User: The target is a molybdopterin-binding protein from Bacteroidota, possibly just one domain of it: MNILKGNIEKLTISGSLTLIGINVNNIGMSAIVIDTPKTAPYLKTGNTITVVFKETEVIICKGNTDKISLRNKFEGVIETLESNELLSKLKIKTTVGNISSIITTNAVKQLNLEVGTEVTAMIKTNEIMISE

The starting nanobody, numbered sequentially, is: QVQLQESGGGLVQAGGSLRLSCAASGRGFSLMDMGWYRQAPGKERELVATIDAYGFTDYADSVRGRFTIARDNAKNTVYLQMNSLNPEDTAVYYCNANTLNSTERIMLSYWGQGTQVTVSS

This is the structural model for those sequences.
Amino acid sequence: MNILKGNIEKLTISGSLTLIGINVNNIGMSAIVIDTPKTAPYLKTGNTITVVFKETEVIICKGNTDKISLRNKFEGVIETLESNELLSKLKIKTTVGNISSIITTNAVKQLNLEVGTEVTAMIKTNEIMISE
Amino acid sequence: QVQLQESGGGLVQAGGSLRLSCAASGRGFSLMDMGWYRQAPGKERELVATIDAYGFTDYADSVRGRFTIARDNAKNTVYLQMNSLNPEDTAVYYCNANTLNSTERIMLSYWGQGTQVTVSS
């Protein structure tokens, strides 16, 4: 699991949904939860929260990301790469910290990924979990 | 519920080796991310090593090359082989398990009670 610590900067509420703007190391992240400040009191500007997401939900892109709909995009450099026959785990040094991604080893080969490759790590707002 | 029980701690001389074990009870061990943390007196608990459900490992810089984490899913057990121990490795070592409940979209975290490792000079 990826585990980052941040602070709630902004809340946008619509019905039973809240879009959370989060500050992680002075960088913005966004998450959507099916909760509101009334049903989940931790949803308060300034609160410290834990941001959690699966390595398997982190998408790796090499090159331009301007036409992809994912909102959380973090440029970085592959620091480590460990592979078995089917899966590869990448640790990416980014401005929000180290982000790990698990992709197929075939994808690593097709994208010519190696330690030192510049990539963008991406995660959908709805794949982010919040822990108080 | 998952319960974690550490064993294998003790007193060892500098340069020695020790193997810690963490036995998990309950269901879903093969789906959990496992780790070892340590806490020396007066210090915050720090990460030592992790092994994810896919078998990928990571280590704190202070232990890289000296410690090896491994898991045996058939025995519901995670191990920490500690080699080339020095007095700075003296701490209480805690087993940790993390899993996600995808339906409720929450992280569940479980901790053992800890095992003491003391490295004498």

Advisor: All structures and changes in binding described here are predictions, not measurements.

User: What does L100->P/S102->D/E104->L do in CDR3?

Advisor: The design is predicted to bind worse. In the parent, L100 rests against target M1, K54 and M129, while the other two positions make no lasting contact. Proline might distort the loop, but the new pose is too uncertain to tell.

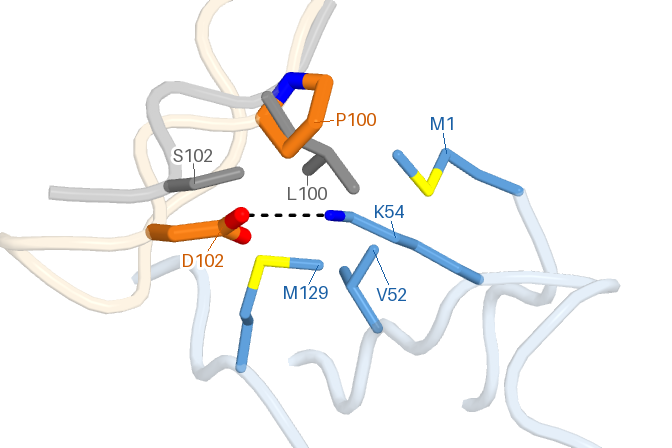
L100->P/S102->D near target M1, K54 and M129, with old side chains gray, new ones orange and target residues blue. Here and below, any dashes link polar atoms that lie close in one sampled model; the text follows the consensus of the predictions, so the two can differ.

User: What about Y54->H/T99->W/R105->N?

Advisor: It ranks far worse. Binder Y54 normally lies against target T56, L87 and I102, and T99 grazes M1. Binder R105 hydrogen-bonds to the backbone of target N126 and I128, which a short asparagine may not reach. No reliable pose emerges to check that.

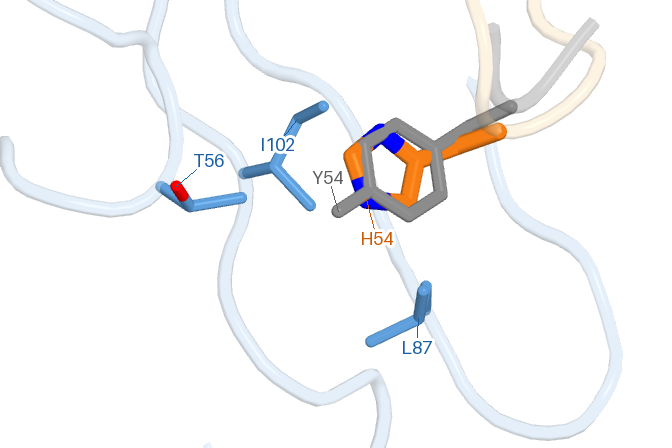
Y54->H beside target T56, L87 and I102.

User: And Y54->V/T57->H/S102->E?

Advisor: This is predicted to be tolerated, with little change, so the parent stays. Valine only brushes the target, and binder F56 loses target I102. Meanwhile H57 makes a backbone hydrogen bond to target E82, E102 forms a salt bridge with target K54, and binder D58 packs against target K91. Gains and losses plausibly cancel.

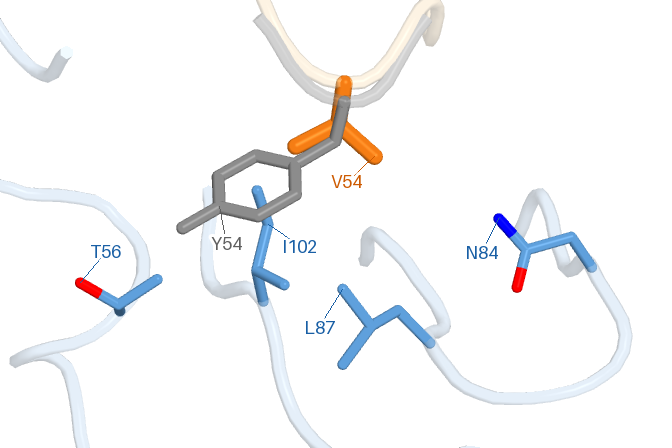
Y54->V with target T56, N84, L87 and I102.

User: How does D33->Y/S102->Y/M107->F fare?

Advisor: The modelled interaction gets weaker. The parent's D33, in CDR1, hydrogen-bonds to the backbone of target M1, and its M107 nestles against M1, I3 and V52. Three aromatic rings may crowd the interface, though their placement is unresolved.

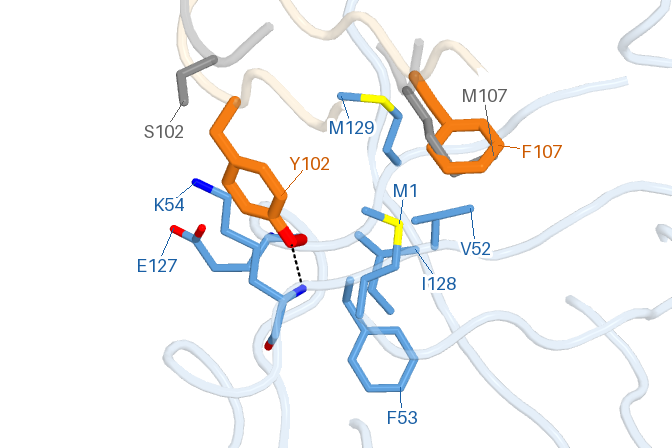
M107->F/S102->Y near target M1, V52, K54 and M129.

User: What happens with N98->K/S102->E?

Advisor: The pair is predicted to be advantageous and gives the new parent. Lysine keeps asparagine's contact with target M1 and extends to I3, presumably thanks to its longer hydrocarbon stem. Glutamate again pairs with positively charged target K54, where serine had no steady partner. Either edit, or both, could be responsible.

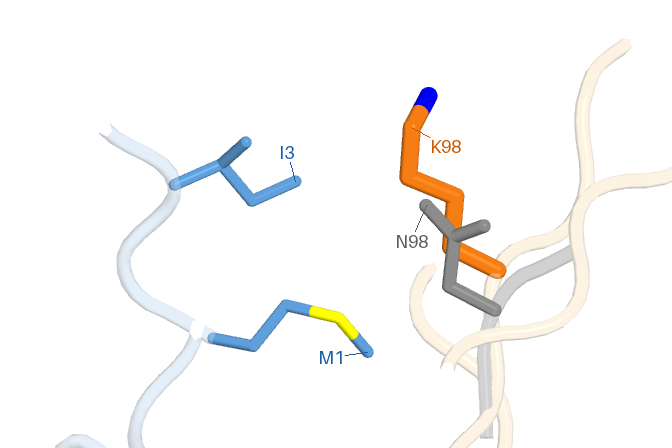
N98->K beside target M1 and I3.

User: From that parent, what about F56->L/E102->Q?

Advisor: A much weaker binder is expected. The parent's F56, in CDR2, sits against target E82, S83, L87, S88, K89 and I102. Leucine lacks that broad, flat ring, and neutral glutamine cannot keep the salt bridge to target K54. Both losses may matter, but the pose is unreliable.

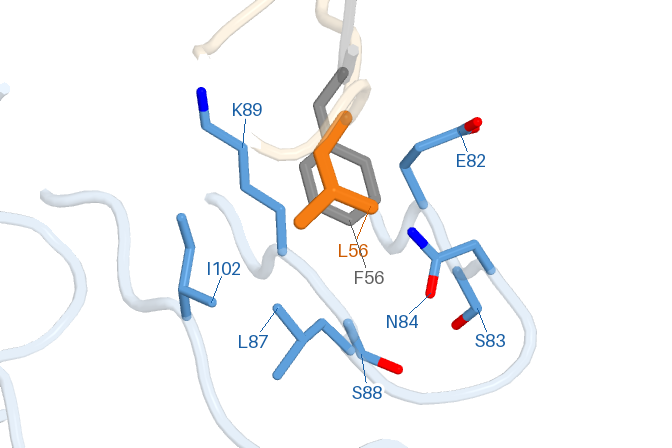
F56->L among target E82, L87, K89 and I102.

User: And F56->A/D58->N?

Advisor: This is predicted to be very damaging. Alanine removes the ring, and asparagine removes the charge that pairs binder D58 with target K91. CDR2 probably loses much of its grip, although the design cannot be placed with confidence.

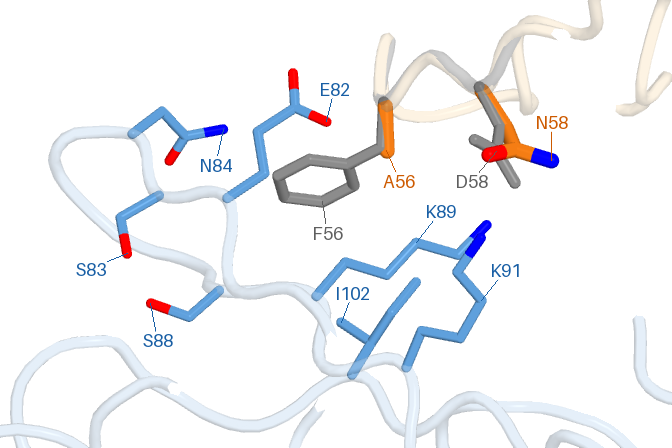
F56->A/D58->N laid onto the parent's pose, near target E82, K89, K91 and I102.

User: What does R105->Q/M107->A do?

Advisor: The modelled interaction gets much weaker. Glutamine loses arginine's hydrogen bonds to the target backbone and only skims I128, M129 and I130. Alanine keeps target V52 but gives up M1 and I3. Both sites seem to favor longer side chains.

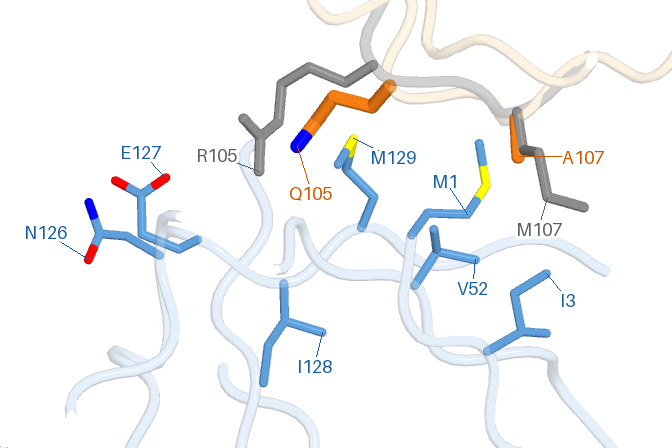
R105->Q/M107->A with target M1, I3, V52, N126 and I128.

User: How about E102->F/R105->Q?

Advisor: It ranks far worse than the parent. Phenylalanine trades the salt bridge for packing against target K54 and M129, glutamine again lacks the backbone hydrogen bonds, and binder K98 loses target I3. The added nonpolar contact apparently cannot cover these losses.

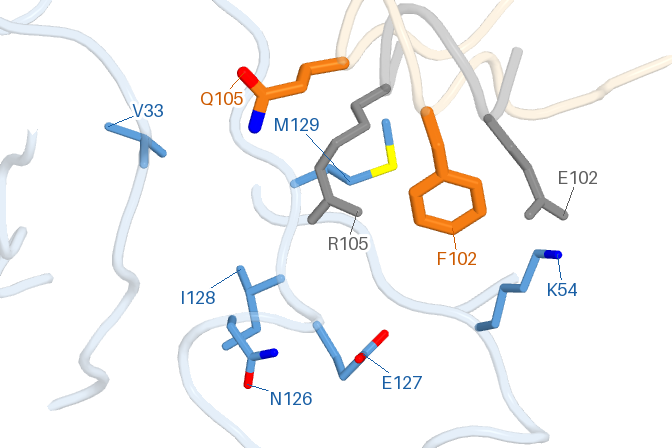
R105->Q/E102->F near target K54, N126, I128 and M129.

User: What comes of M34->L/T99->I/L100->I?

Advisor: The design is predicted to bind better and becomes the parent. The contacts do not explain why: I100 meets target M1, K54 and M129 as leucine did, I99 grazes M1 as threonine did, and binder position 34 still has no steady target contact.

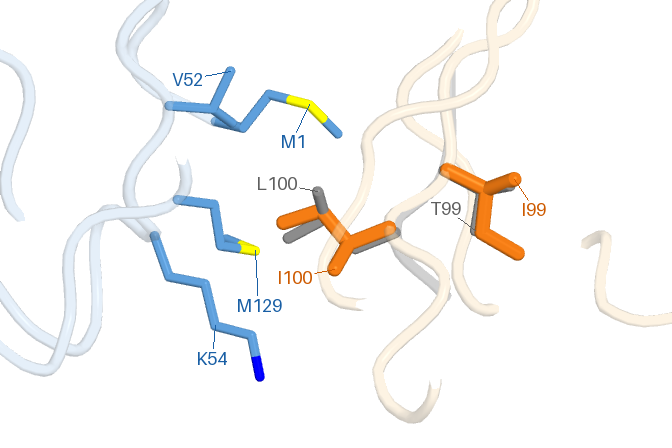
L100->I/T99->I near target M1, V52, K54 and M129.

User: And D52->N/Y54->S in CDR2?

Advisor: These edits are predicted to be damaging. Binder D52 sits near the like-charged target E55 but forms a salt bridge with K89. Asparagine gives up that bridge for a hydrogen bond to E55. Serine retains only a faint touch on target I102 from tyrosine's packing, so either edit could be costly.

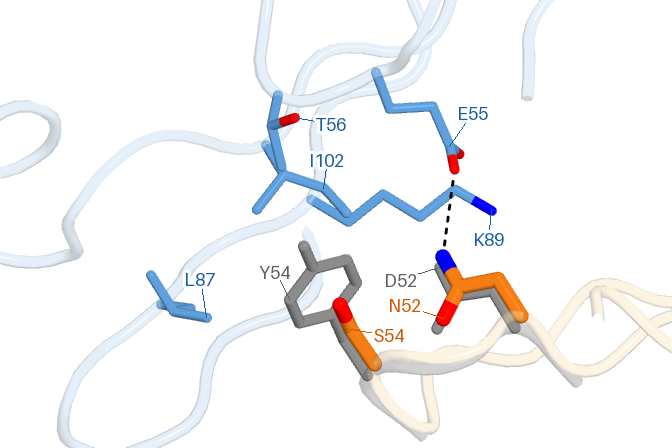
D52->N/Y54->S with target E55, T56, L87, K89 and I102.

User: What about I106->N?

Advisor: A stronger binder is expected, and the edit is carried forward. Isoleucine only grazes target M129, whereas asparagine also brushes I130 and S131. A polar group may suit this lightly engaged position, but such faint contacts give no firm explanation.

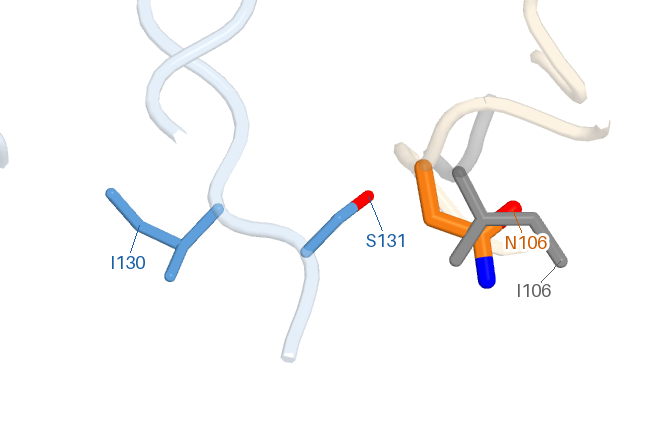
I106->N beside target I130 and S131.

User: And S109->E?

Advisor: It ranks about the same, and the parent is kept. Neither serine nor glutamate at this CDR3 position has a steady target contact, so the added charge appears to find no partner.

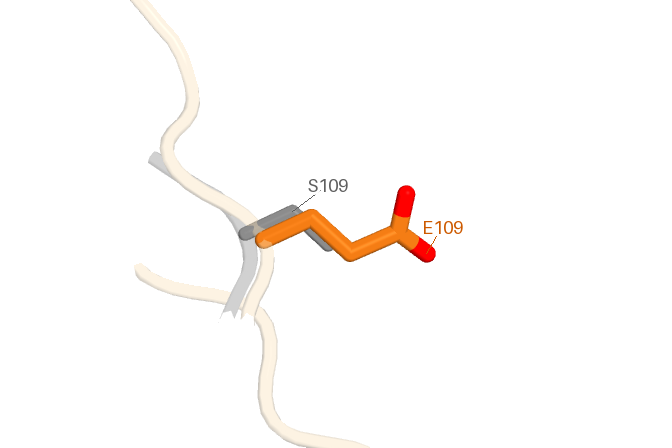
S109->E, with no target residue close enough to be drawn.

User: What does D52->S do?

Advisor: The design is predicted to bind worse. Serine merely grazes target E55, the salt bridge to K89 disappears, and binder F56 loses target S83. Together with the asparagine design, this suggests that pairing with K89 is worth the repulsion from E55.

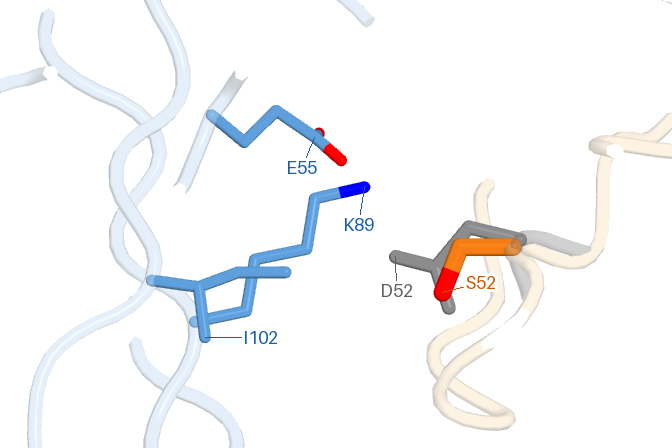
D52->S near target E55, K89 and I102.

User: How does D33->P/Y54->L/F56->Y fare?

Advisor: It ranks far worse. Proline cannot reproduce aspartate's side-chain hydrogen bond to target M1, leucine replaces the ring lying on target T56, L87 and I102, and tyrosine adds a hydroxyl to a closely surrounded ring. With no dependable pose, the cause stays open.

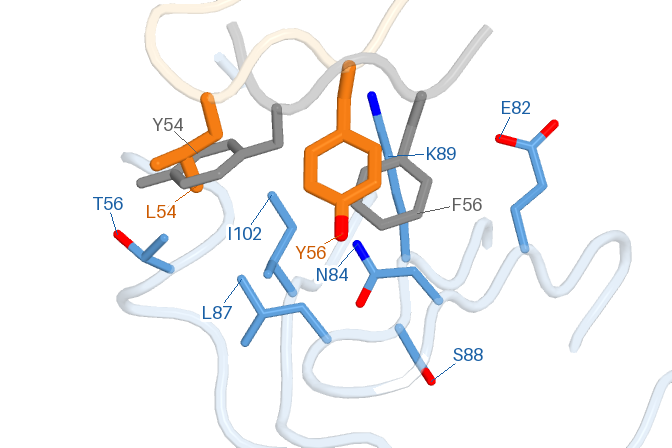
F56->Y/Y54->L among target T56, E82, L87, K89 and I102.

User: And F56->A/N106->S?

Advisor: The modelled interaction becomes much weaker. Of phenylalanine's target partners, alanine keeps only K89, while serine retains just a light touch on target M129. The lost ring is the likelier cause, though it is not changed alone.

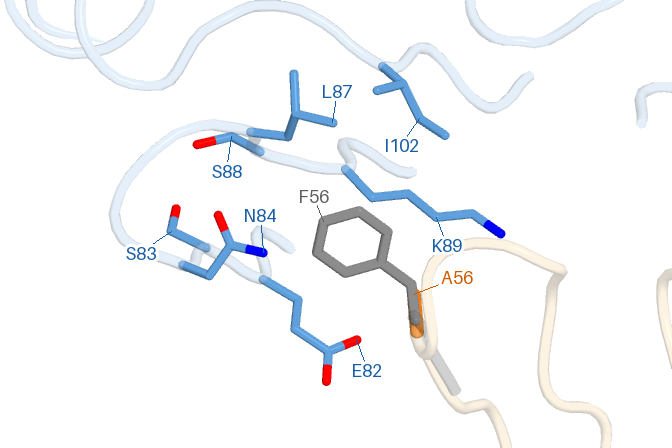
F56->A with target E82, L87, K89 and I102.

User: Which design is best overall, and what does this target want?

Advisor: The best carries M34->L/N98->K/T99->I/L100->I/S102->E/I106->N. It has a confidently modelled interface and is predicted to bind far better than the start: QVQLQESGGGLVQAGGSLRLSCAASGRGFSLMDLGWYRQAPGKERELVATIDAYGFTDYADSVRGRFTIARDNAKNTVYLQMNSLNPEDTAVYYCNAKIINETERNMLSYWGQGTQVTVSS

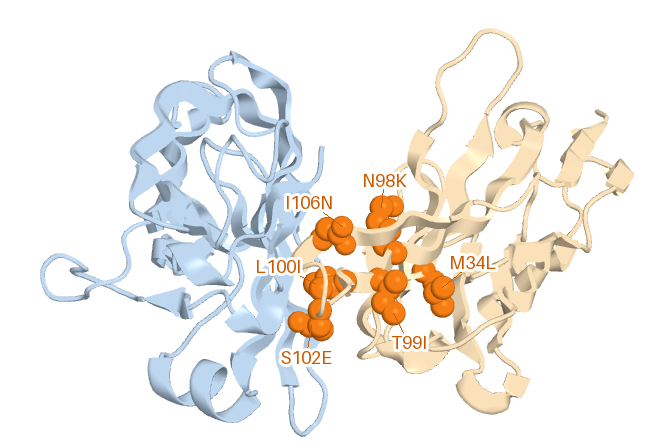
The whole final complex, with the target pale blue, the binder pale orange and side chains that differ from the start as orange spheres.

In CDR2, the predictions favor phenylalanine at binder 56, against the target's E82 to K89 stretch and I102. Every design replacing it ranks far worse, though always with other edits. Binder Y54 covers neighboring target T56, L87 and I102, with valine tolerated in one combination. Acidic side chains at binder 52, 58 and 102 face target K89, K91 and K54, and the evidence is most direct for D52.

In CDR3, they favor long or nonpolar side chains, K98, I100 and M107, around target M1, I3, V52 and M129. Binder R105 reaches the backbone of target N126 and I128, while D33 in CDR1 holds that of M1. At the edge, asparagine is preferred to isoleucine at binder 106.

The predictions argue against replacing F56, shortening R105 or M107, and neutralizing the acids that meet the target's lysines. They also caution against combinations that put proline or new aromatic rings into CDR1 and CDR3.